Interviewer: What surface of the target does the binder cover?

Designer: The target is a bacterial HicB-like antitoxin domain-containing protein, from a toxin-antitoxin system. A 77-residue minibinder lies along one of its exposed strand edges and the helices beside it. Every structure and binding change here is computed rather than measured, reflecting a model's assessment of each variant's interface.

Interviewer: The target sequence is: MKYAYPAIFTPIEDGMFDVKVPDLPGCRTFGTNLADAVFMAEDAASMWLWDAENKKEPIPAATEVPQVESPQFVSIVAADTDEYRRRNDSRAVKKTLTLPSWLNARAEQAGVNFSQVLQEALKERLGVQ

The starting binder, our first baseline, is: MKKEKLMFLARANGPMYFDFDGKDFKIELSGKSAEEIAKDVVKAMKEKLGEKYDIEATAKLNGENVTITIYFYEKEQ

Computed backbone of the complex, before any changes:
């Protein structure tokens, strides 16, 4: 799923930035510079939302951009839970399937790793790495 | 007893900086395991907030980043 939320950036020591996403309770990160903070904010929002999706919890709606006082500022951050899963959730799941008996016999004789072959075929079909 | 949660994303080989309940925290994460990071976070927070909160944390390393989940239990005083 793709999302967007306002995030509050607060400059702190040594050019670093603290980041809060007020619509996502408890979602926090920081960056060592502005560019780092922007990318860390995307990852933090994605992580929070990924956790909520997995638990089937309600996804908060984005609200209006909050008003903040200098030196704080607000920017809109993107989040992508499908991309987050691809990078961060490699848990195995079991699938039960059937094969024609002649094909199974030939695969076993050849020492085929069925799980590896299936994963390779799925990645190719879905255009993923 | 209410259980509140903070989900913090940080770089595993750098500092972690945040503020909570009017206190600032800076914790070095470089060269530490997930268990050591969680322990250090709890220790640092208890030093400043241990009278107000019971604090627990877990951490998970994932490549260049660490996810730190902090649970807070406000003490009734």
């Amino acid at each position: 799923m793709k999302y967007a939320y306002p995030a509050i950036f607060t400059p702190i020591e040594d050019g670093m930035f603290d980041v809060k996403v007020p619509d996502l309770p408890g979602c926090r990160t920081f960056g060592t510079n502005l560019a780092d903070a922007v990318f860390m904010a995307e990852d933090a929002a994605s992580m929070w939302l990924w956790d909520a999706e997995n638990k089937k919890e309600p996804i908060p709606a984005a609200t209006e951009v909050p008003q903040v006082e200098s030196p704080q500022f607000v920017s809109i951050v993107a989040a992508d839970t499908d991309e987050y899963r691809r990078r961060n959730d490699s848990r195995a799941v079991k699938k039960t399937l059937t094969l024609p008996s002649w094909l199974n016999a030939r695969a076993e004789q050849a020492g085929v790793n069925f799980s590896q072959v299936l994963q390779e075929a799925l990645k190719e079909r879905l255009g993923v790495q | 007893m209410k259980k509140e949660k903070l989900m913090f994303l940080a770089r595993a080989n750098g500092p972690m900086y945040f503020d909570f309940d009017g206190k600032d925290f800076k914790i070095e994460l470089s060269g530490k395991s997930a268990e050591e990071i969680a322990k250090d976070v709890v220790k640092a927070m208890k030093e400043k907030l241990g009278e107000k909160y019971d604090i627990e944390a877990t951490a998970k390393l994932n490549g260049e980043n660490v996810t730190i989940t902090i649970y807070f239990y406000e003490k009734e005083q």

What does L6→R do in the binder's first strand?

Designer: It brings a large predicted loss and is dropped. L6 rests against target G26, whereas with arginine the binder cannot be placed reliably. A long, charged side chain may fit poorly against that glycine.

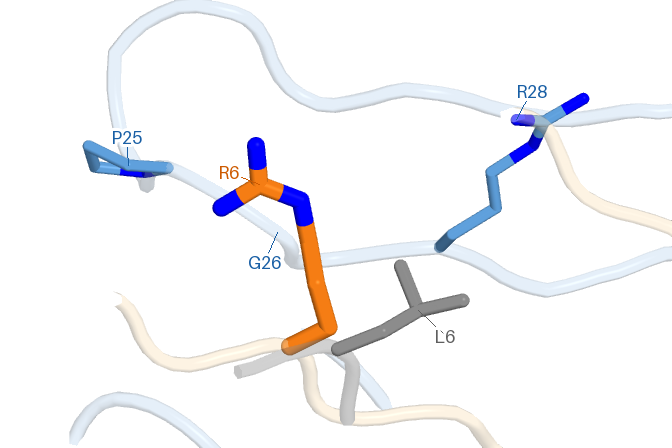
L6→R near target P25, G26 and R28, with the old side chain gray, the new one orange and target residues blue. Throughout, dashed lines are the polar contacts of just the one model drawn; a bond that most other predictions lack is treated as absent in the text.

Interviewer: And D19→E, in the second strand?

Designer: Predicted binding is about the same, so the baseline stays. D19 makes a backbone hydrogen bond and a salt bridge with target R28, but sits near the like-charged target D18. Glutamate keeps only the hydrogen bond, so losing an attraction and a repulsion may cancel out.

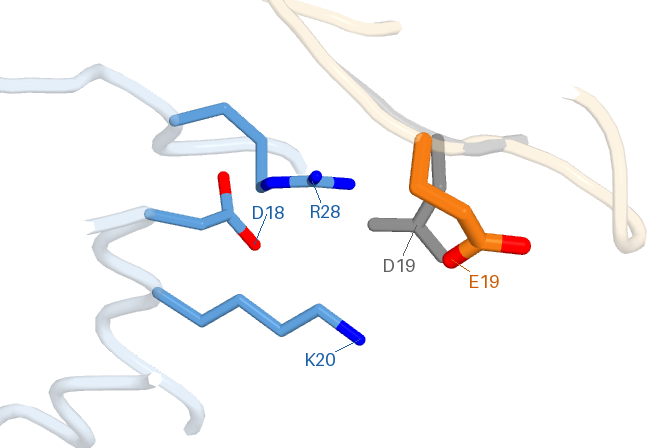
D19→E beside target D18, K20 and R28.

Interviewer: What about K26→R, in the third strand?

Designer: The predicted effect is neutral, and lysine stays. It has no consistent target contact, and arginine only grazes target D14 and M16. Elsewhere, binder P15 settles against target F30, while binder K5 loses its salt bridge to target D51.

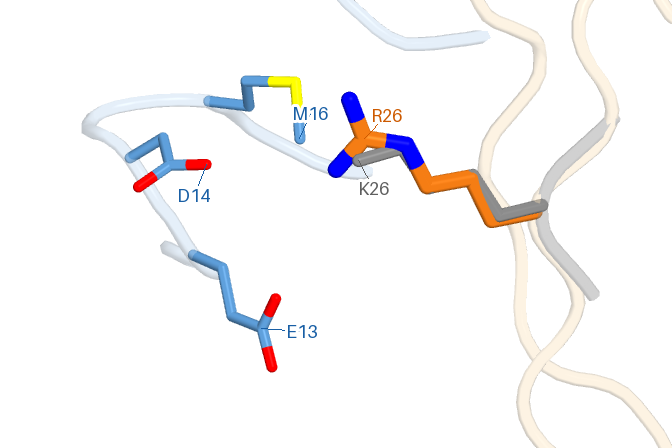
K26→R with target E13, D14 and M16.

Interviewer: How does D19→Y fare?

Designer: Affinity is expected to stay level, so it is not adopted. Tyrosine keeps the backbone hydrogen bond to target R28 and trades aspartate's charge interactions for packing against target I12. As with glutamate, the salt bridge appears dispensable.

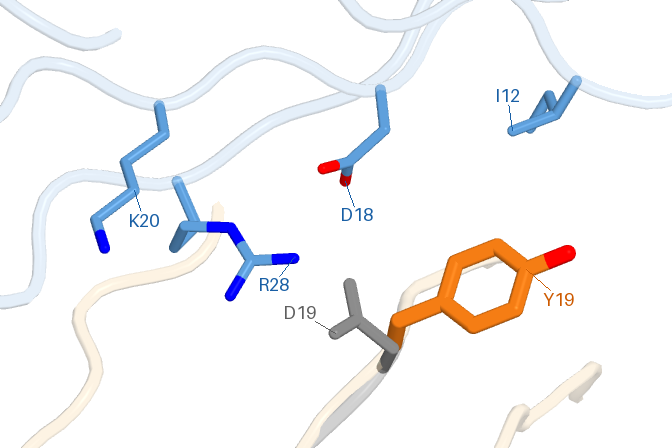
D19→Y among target I12, D18, K20 and R28.

Interviewer: What happens with M16→H + K26→V, in the second and third strands?

Designer: This variant is predicted to bind far more weakly and is discarded. Binder M16 only brushes target F30, and K26 has no regular partner, yet the variant has no dependable binding arrangement. Those sparse contacts don't explain the loss, and neither replacement can be blamed alone.

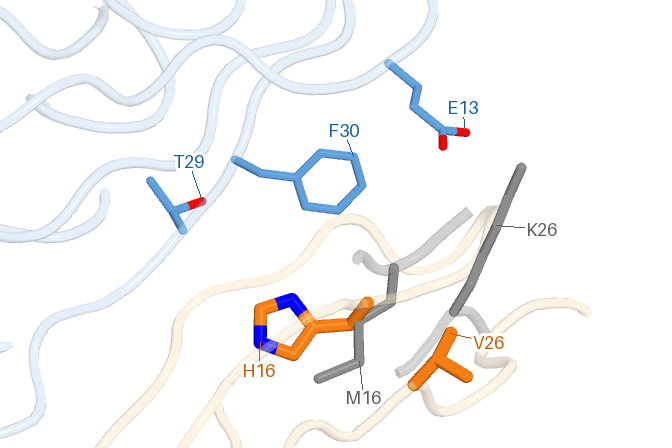
M16→H + K26→V with target E13, T29 and F30.

Interviewer: And L9→R, in the first strand?

Designer: That is a predicted gain, and it becomes the baseline. Leucine lies against target M40, D43, A44 and M47, with backbone hydrogen bonds to target R28 and T29. Arginine keeps all of these except M40, adds a salt bridge to target D43, and hydrogen-bonds to target Y84 and N88. Its hydrocarbon stem seems to stand in for leucine while its charged tip reaches polar partners. Binder N65 also gains a hydrogen bond to target D43, although binder K5 and N62 lose their bonds to target D51 and N88, respectively.

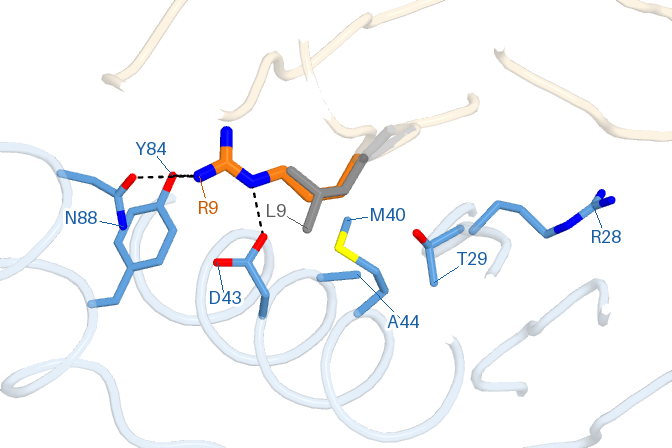
L9→R amid target R28, T29, M40, D43, A44, Y84 and N88.

Interviewer: What does Y17→F do in the second strand?

Designer: It is computed to make little difference, and tyrosine remains. Both rings lie against target I12, M16 and F30, with phenylalanine also meeting target E13. That suggests the hydroxyl contributes little on this largely nonpolar patch.

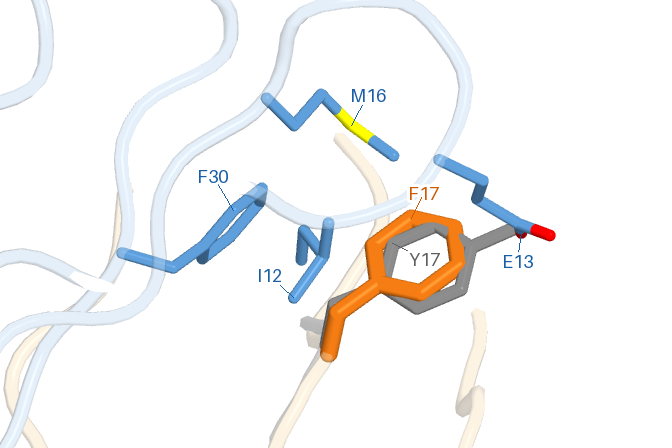
Y17→F against target I12, E13, M16 and F30.

Interviewer: How about A10→L, in the first strand?

Designer: The predicted effect is strongly negative, so alanine stays. It only skims target M40, whereas leucine presses against target T29 and F30. Meanwhile, binder F8 loses contact with target T29, and binder N65 loses its hydrogen bond to target D43. The extra bulk probably crowds the paired strands and shifts their neighbors.

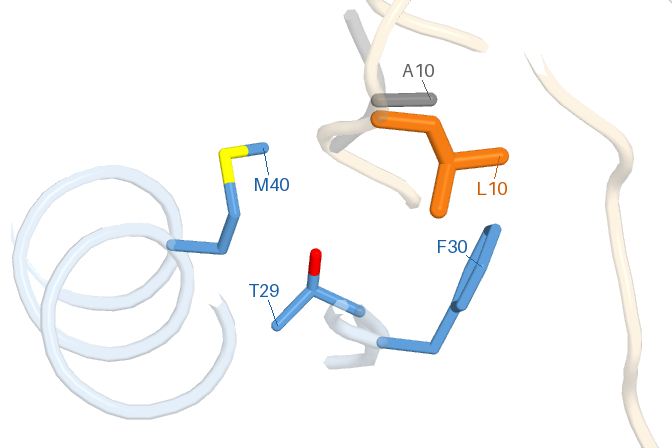
A10→L near target T29, F30 and M40.

Interviewer: And F8→Y, on the same strand?

Designer: It is expected to reduce affinity and is not kept. Phenylalanine covers target R28, T29 and F30. Tyrosine loses F30, even though binder P15 now meets that ring. The added hydroxyl may be awkward in this closely packed spot.

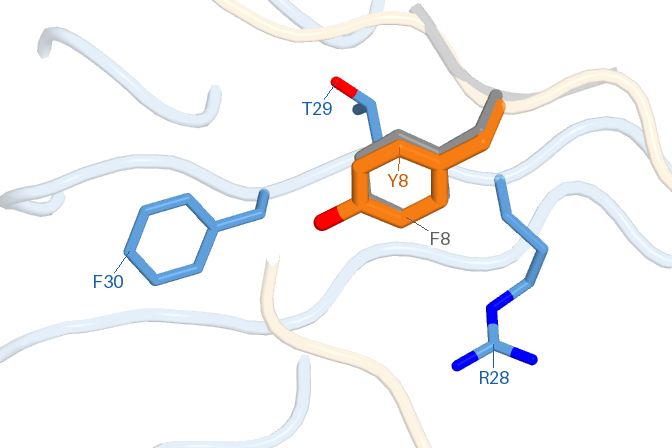
F8→Y beside target R28, T29 and F30.

Interviewer: What comes of P15→F, in the second strand?

Designer: The variant is predicted to bind more tightly, so F15 joins R9 in the baseline. Proline makes only glancing contact with target F30, while phenylalanine spreads across target M16, F30 and T32. The larger ring plausibly buries more of the nonpolar patch that binder Y17 also uses.

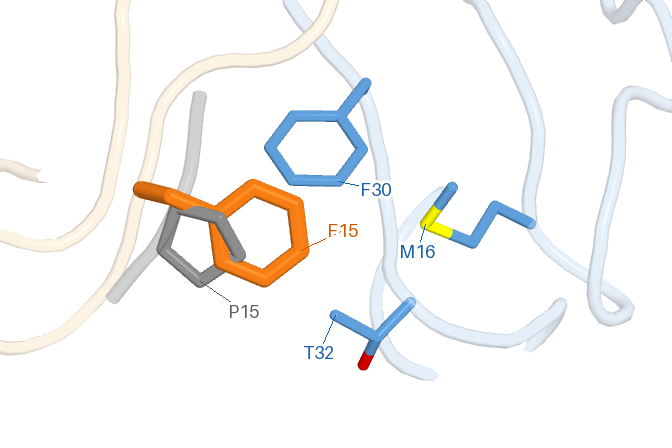
P15→F with target M16, F30 and T32.

Interviewer: And N65→F, in the fifth strand?

Designer: No appreciable change is predicted, and the baseline holds. Asparagine's hydrogen bond to target D43 gives way to ring contacts with target F39 and M40, and binder R11 also reaches F39. It looks like an even trade of a polar contact for nonpolar ones.

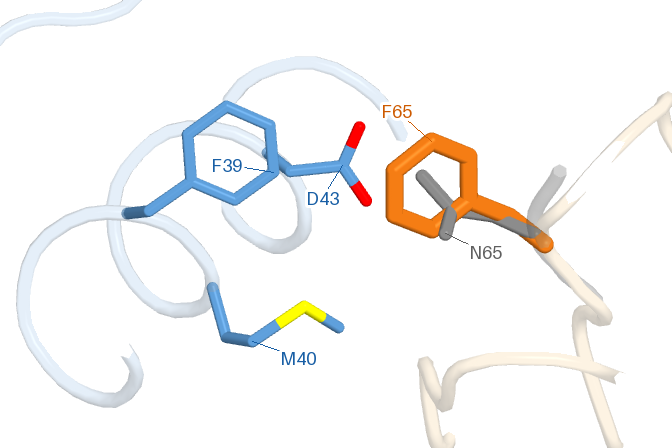
N65→F near target F39, M40 and D43.

Interviewer: What does R11→F do in the first strand?

Designer: It is computed to be highly unfavorable, so arginine is retained. R11 forms a salt bridge with target D36 and leans on target M40, while the phenylalanine variant yields no trustworthy complex. A ring could offer packing but cannot pair with the acid, which may account for the loss.

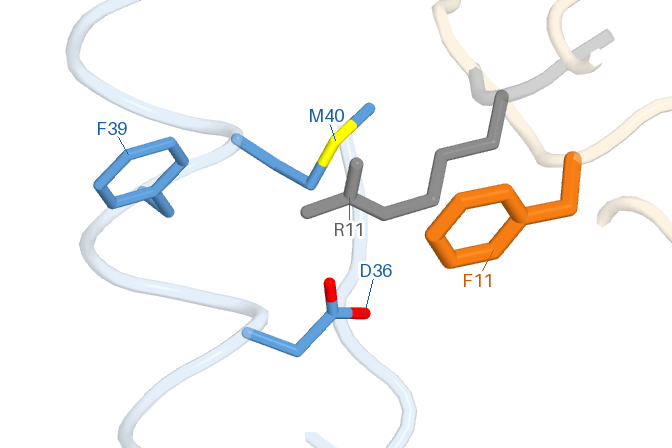
R11→F beside target D36, F39 and M40.

Interviewer: How does F18→L + N62→Q fare, in the second and fourth strands?

Designer: The pair is expected to enhance affinity, and both enter the baseline. N62 rests on target N88, whereas the longer glutamine reaches target W50 and hydrogen-bonds to target Y84. Binder F18 grazes target D18 and R28, and leucine grazes only R28. Next door, binder D19 loses both its salt bridge to R28 and its closeness to D18. Glutamine's reach is a plausible explanation, but this variant cannot apportion the credit.

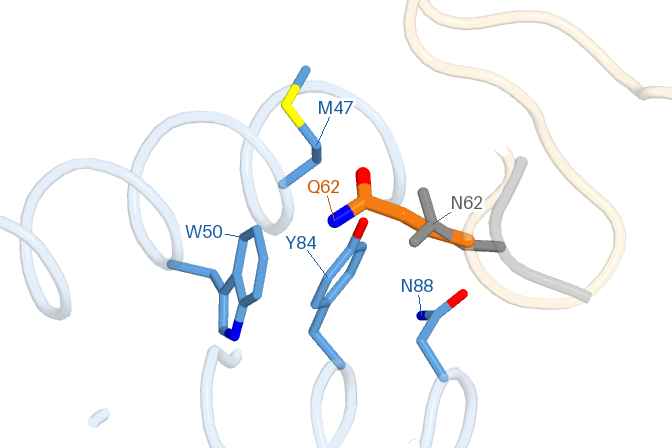
N62→Q with target M47, W50, Y84 and N88, the old binder laid onto the new pose.

Interviewer: What about L61→K + Q62→N, both in the fourth strand?

Designer: Predicted binding hardly moves, and neither is adopted. Binder position 61 has no lasting target contact with either side chain. Asparagine gives up target W50 and Y84 and returns to N88, while binder Y17 loses target E13. That casts doubt on glutamine alone explaining the previous predicted gain.

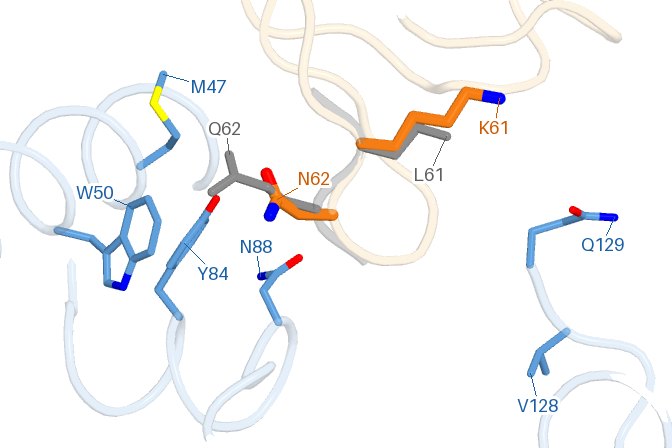
L61→K + Q62→N with target M47, W50, Y84, N88, V128 and Q129.

Interviewer: And L61→T by itself?

Designer: The computed effect is neutral, so leucine stays. Neither residue engages the target consistently, though binder Q62 picks up a contact with target N88. Position 61 seems to matter little to the interface.

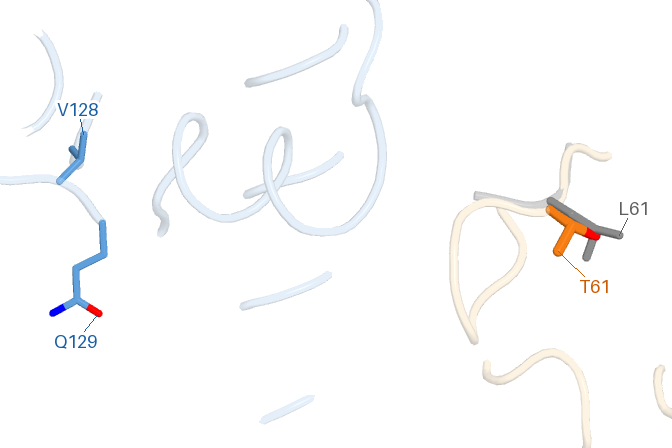
L61→T with target V128 and Q129.

Interviewer: What happens with E51→K + Q62→N?

Designer: The variant is predicted to bind about as tightly as the baseline, which stands. Binder position 51, in the helix, has no stable target partner with either charge. Asparagine again swaps target W50 and Y84 for N88, and binder Y17 again loses target E13. Either amide appears acceptable at position 62 in these combinations.

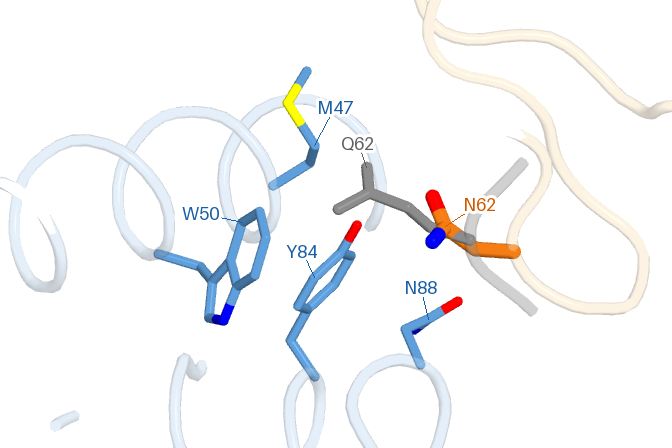
Q62→N near target M47, W50, Y84 and N88.

Interviewer: How about V42→A + N65→F?

Designer: Expected affinity is essentially unchanged, and the pair is set aside. Neither valine nor alanine at binder position 42, in the helix, holds a target contact. F65 lies against target F39, M40 and D43 in place of asparagine's hydrogen bond. Binder R11 gains target F39, while binder Q62 loses target W50, so the changes may offset each other.

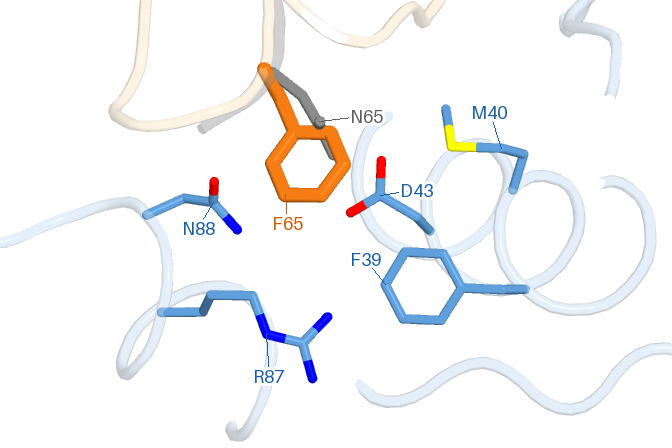
N65→F among target F39, M40, D43, R87 and N88.

Interviewer: And N65→F alone on this baseline?

Designer: The predicted effect is again neutral, so asparagine remains. The ring exchanges the hydrogen bond to target D43 for contacts with target F39 and M40, and binder R11 meets F39 too. However, binder F15 slips off target T32 and binder Q62 off target W50. Added nonpolar contact apparently brings no net benefit here.

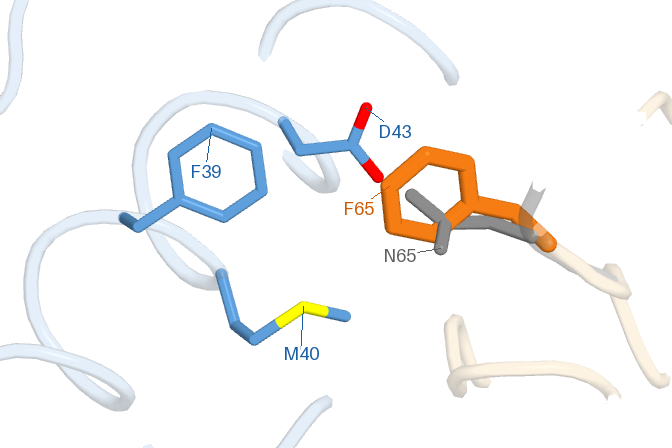
N65→F beside target F39, M40 and D43.

Interviewer: Which design comes out best overall?

Designer: The one carrying L9→R + P15→F + F18→L + N62→Q. It is predicted to bind far more tightly than the starting binder, with a confidently modelled interface.

Its sequence is: MKKEKLMFRARANGFMYLDFDGKDFKIELSGKSAEEIAKDVVKAMKEKLGEKYDIEATAKLQGENVTITIYFYEKEQ

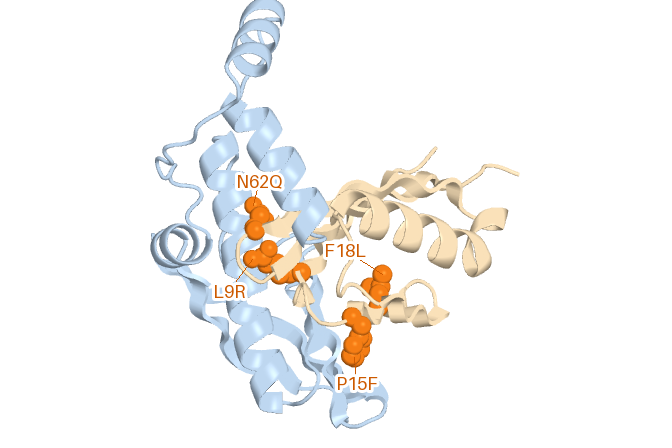
The whole final complex, with the target pale blue, the binder pale orange and side chains that differ from the start as orange spheres.

Interviewer: So what does this target want from a binder?

Designer: The predictions favor a first strand that pairs with the target's edge, through backbone hydrogen bonds from binder M7 and R9 to the stretch from target G26 to T29. Along that binder strand, they favor leucine over arginine at 6, phenylalanine over tyrosine at 8, and a small residue at 10. Arginines suit 9 and 11, where they meet target D43 and D36. Binder M7, never varied, supplies packing against target M47, W48 and D51.

Beyond that strand, they favor aromatic rings at binder positions 15 and 17, over the patch around target M16 and F30. Leucine at binder 18 with glutamine at 62 is favored as a pair, though asparagine at 62 also appears tolerated. Binder positions 19, 61 and 65 accept varied chemistry without a predicted gain.

The things to avoid are the M16→H + K26→V combination and, on the binder's pairing strand, a long charged residue at 6, a ring hydroxyl at 8, extra bulk at 10, or an aromatic ring in place of the arginine at 11.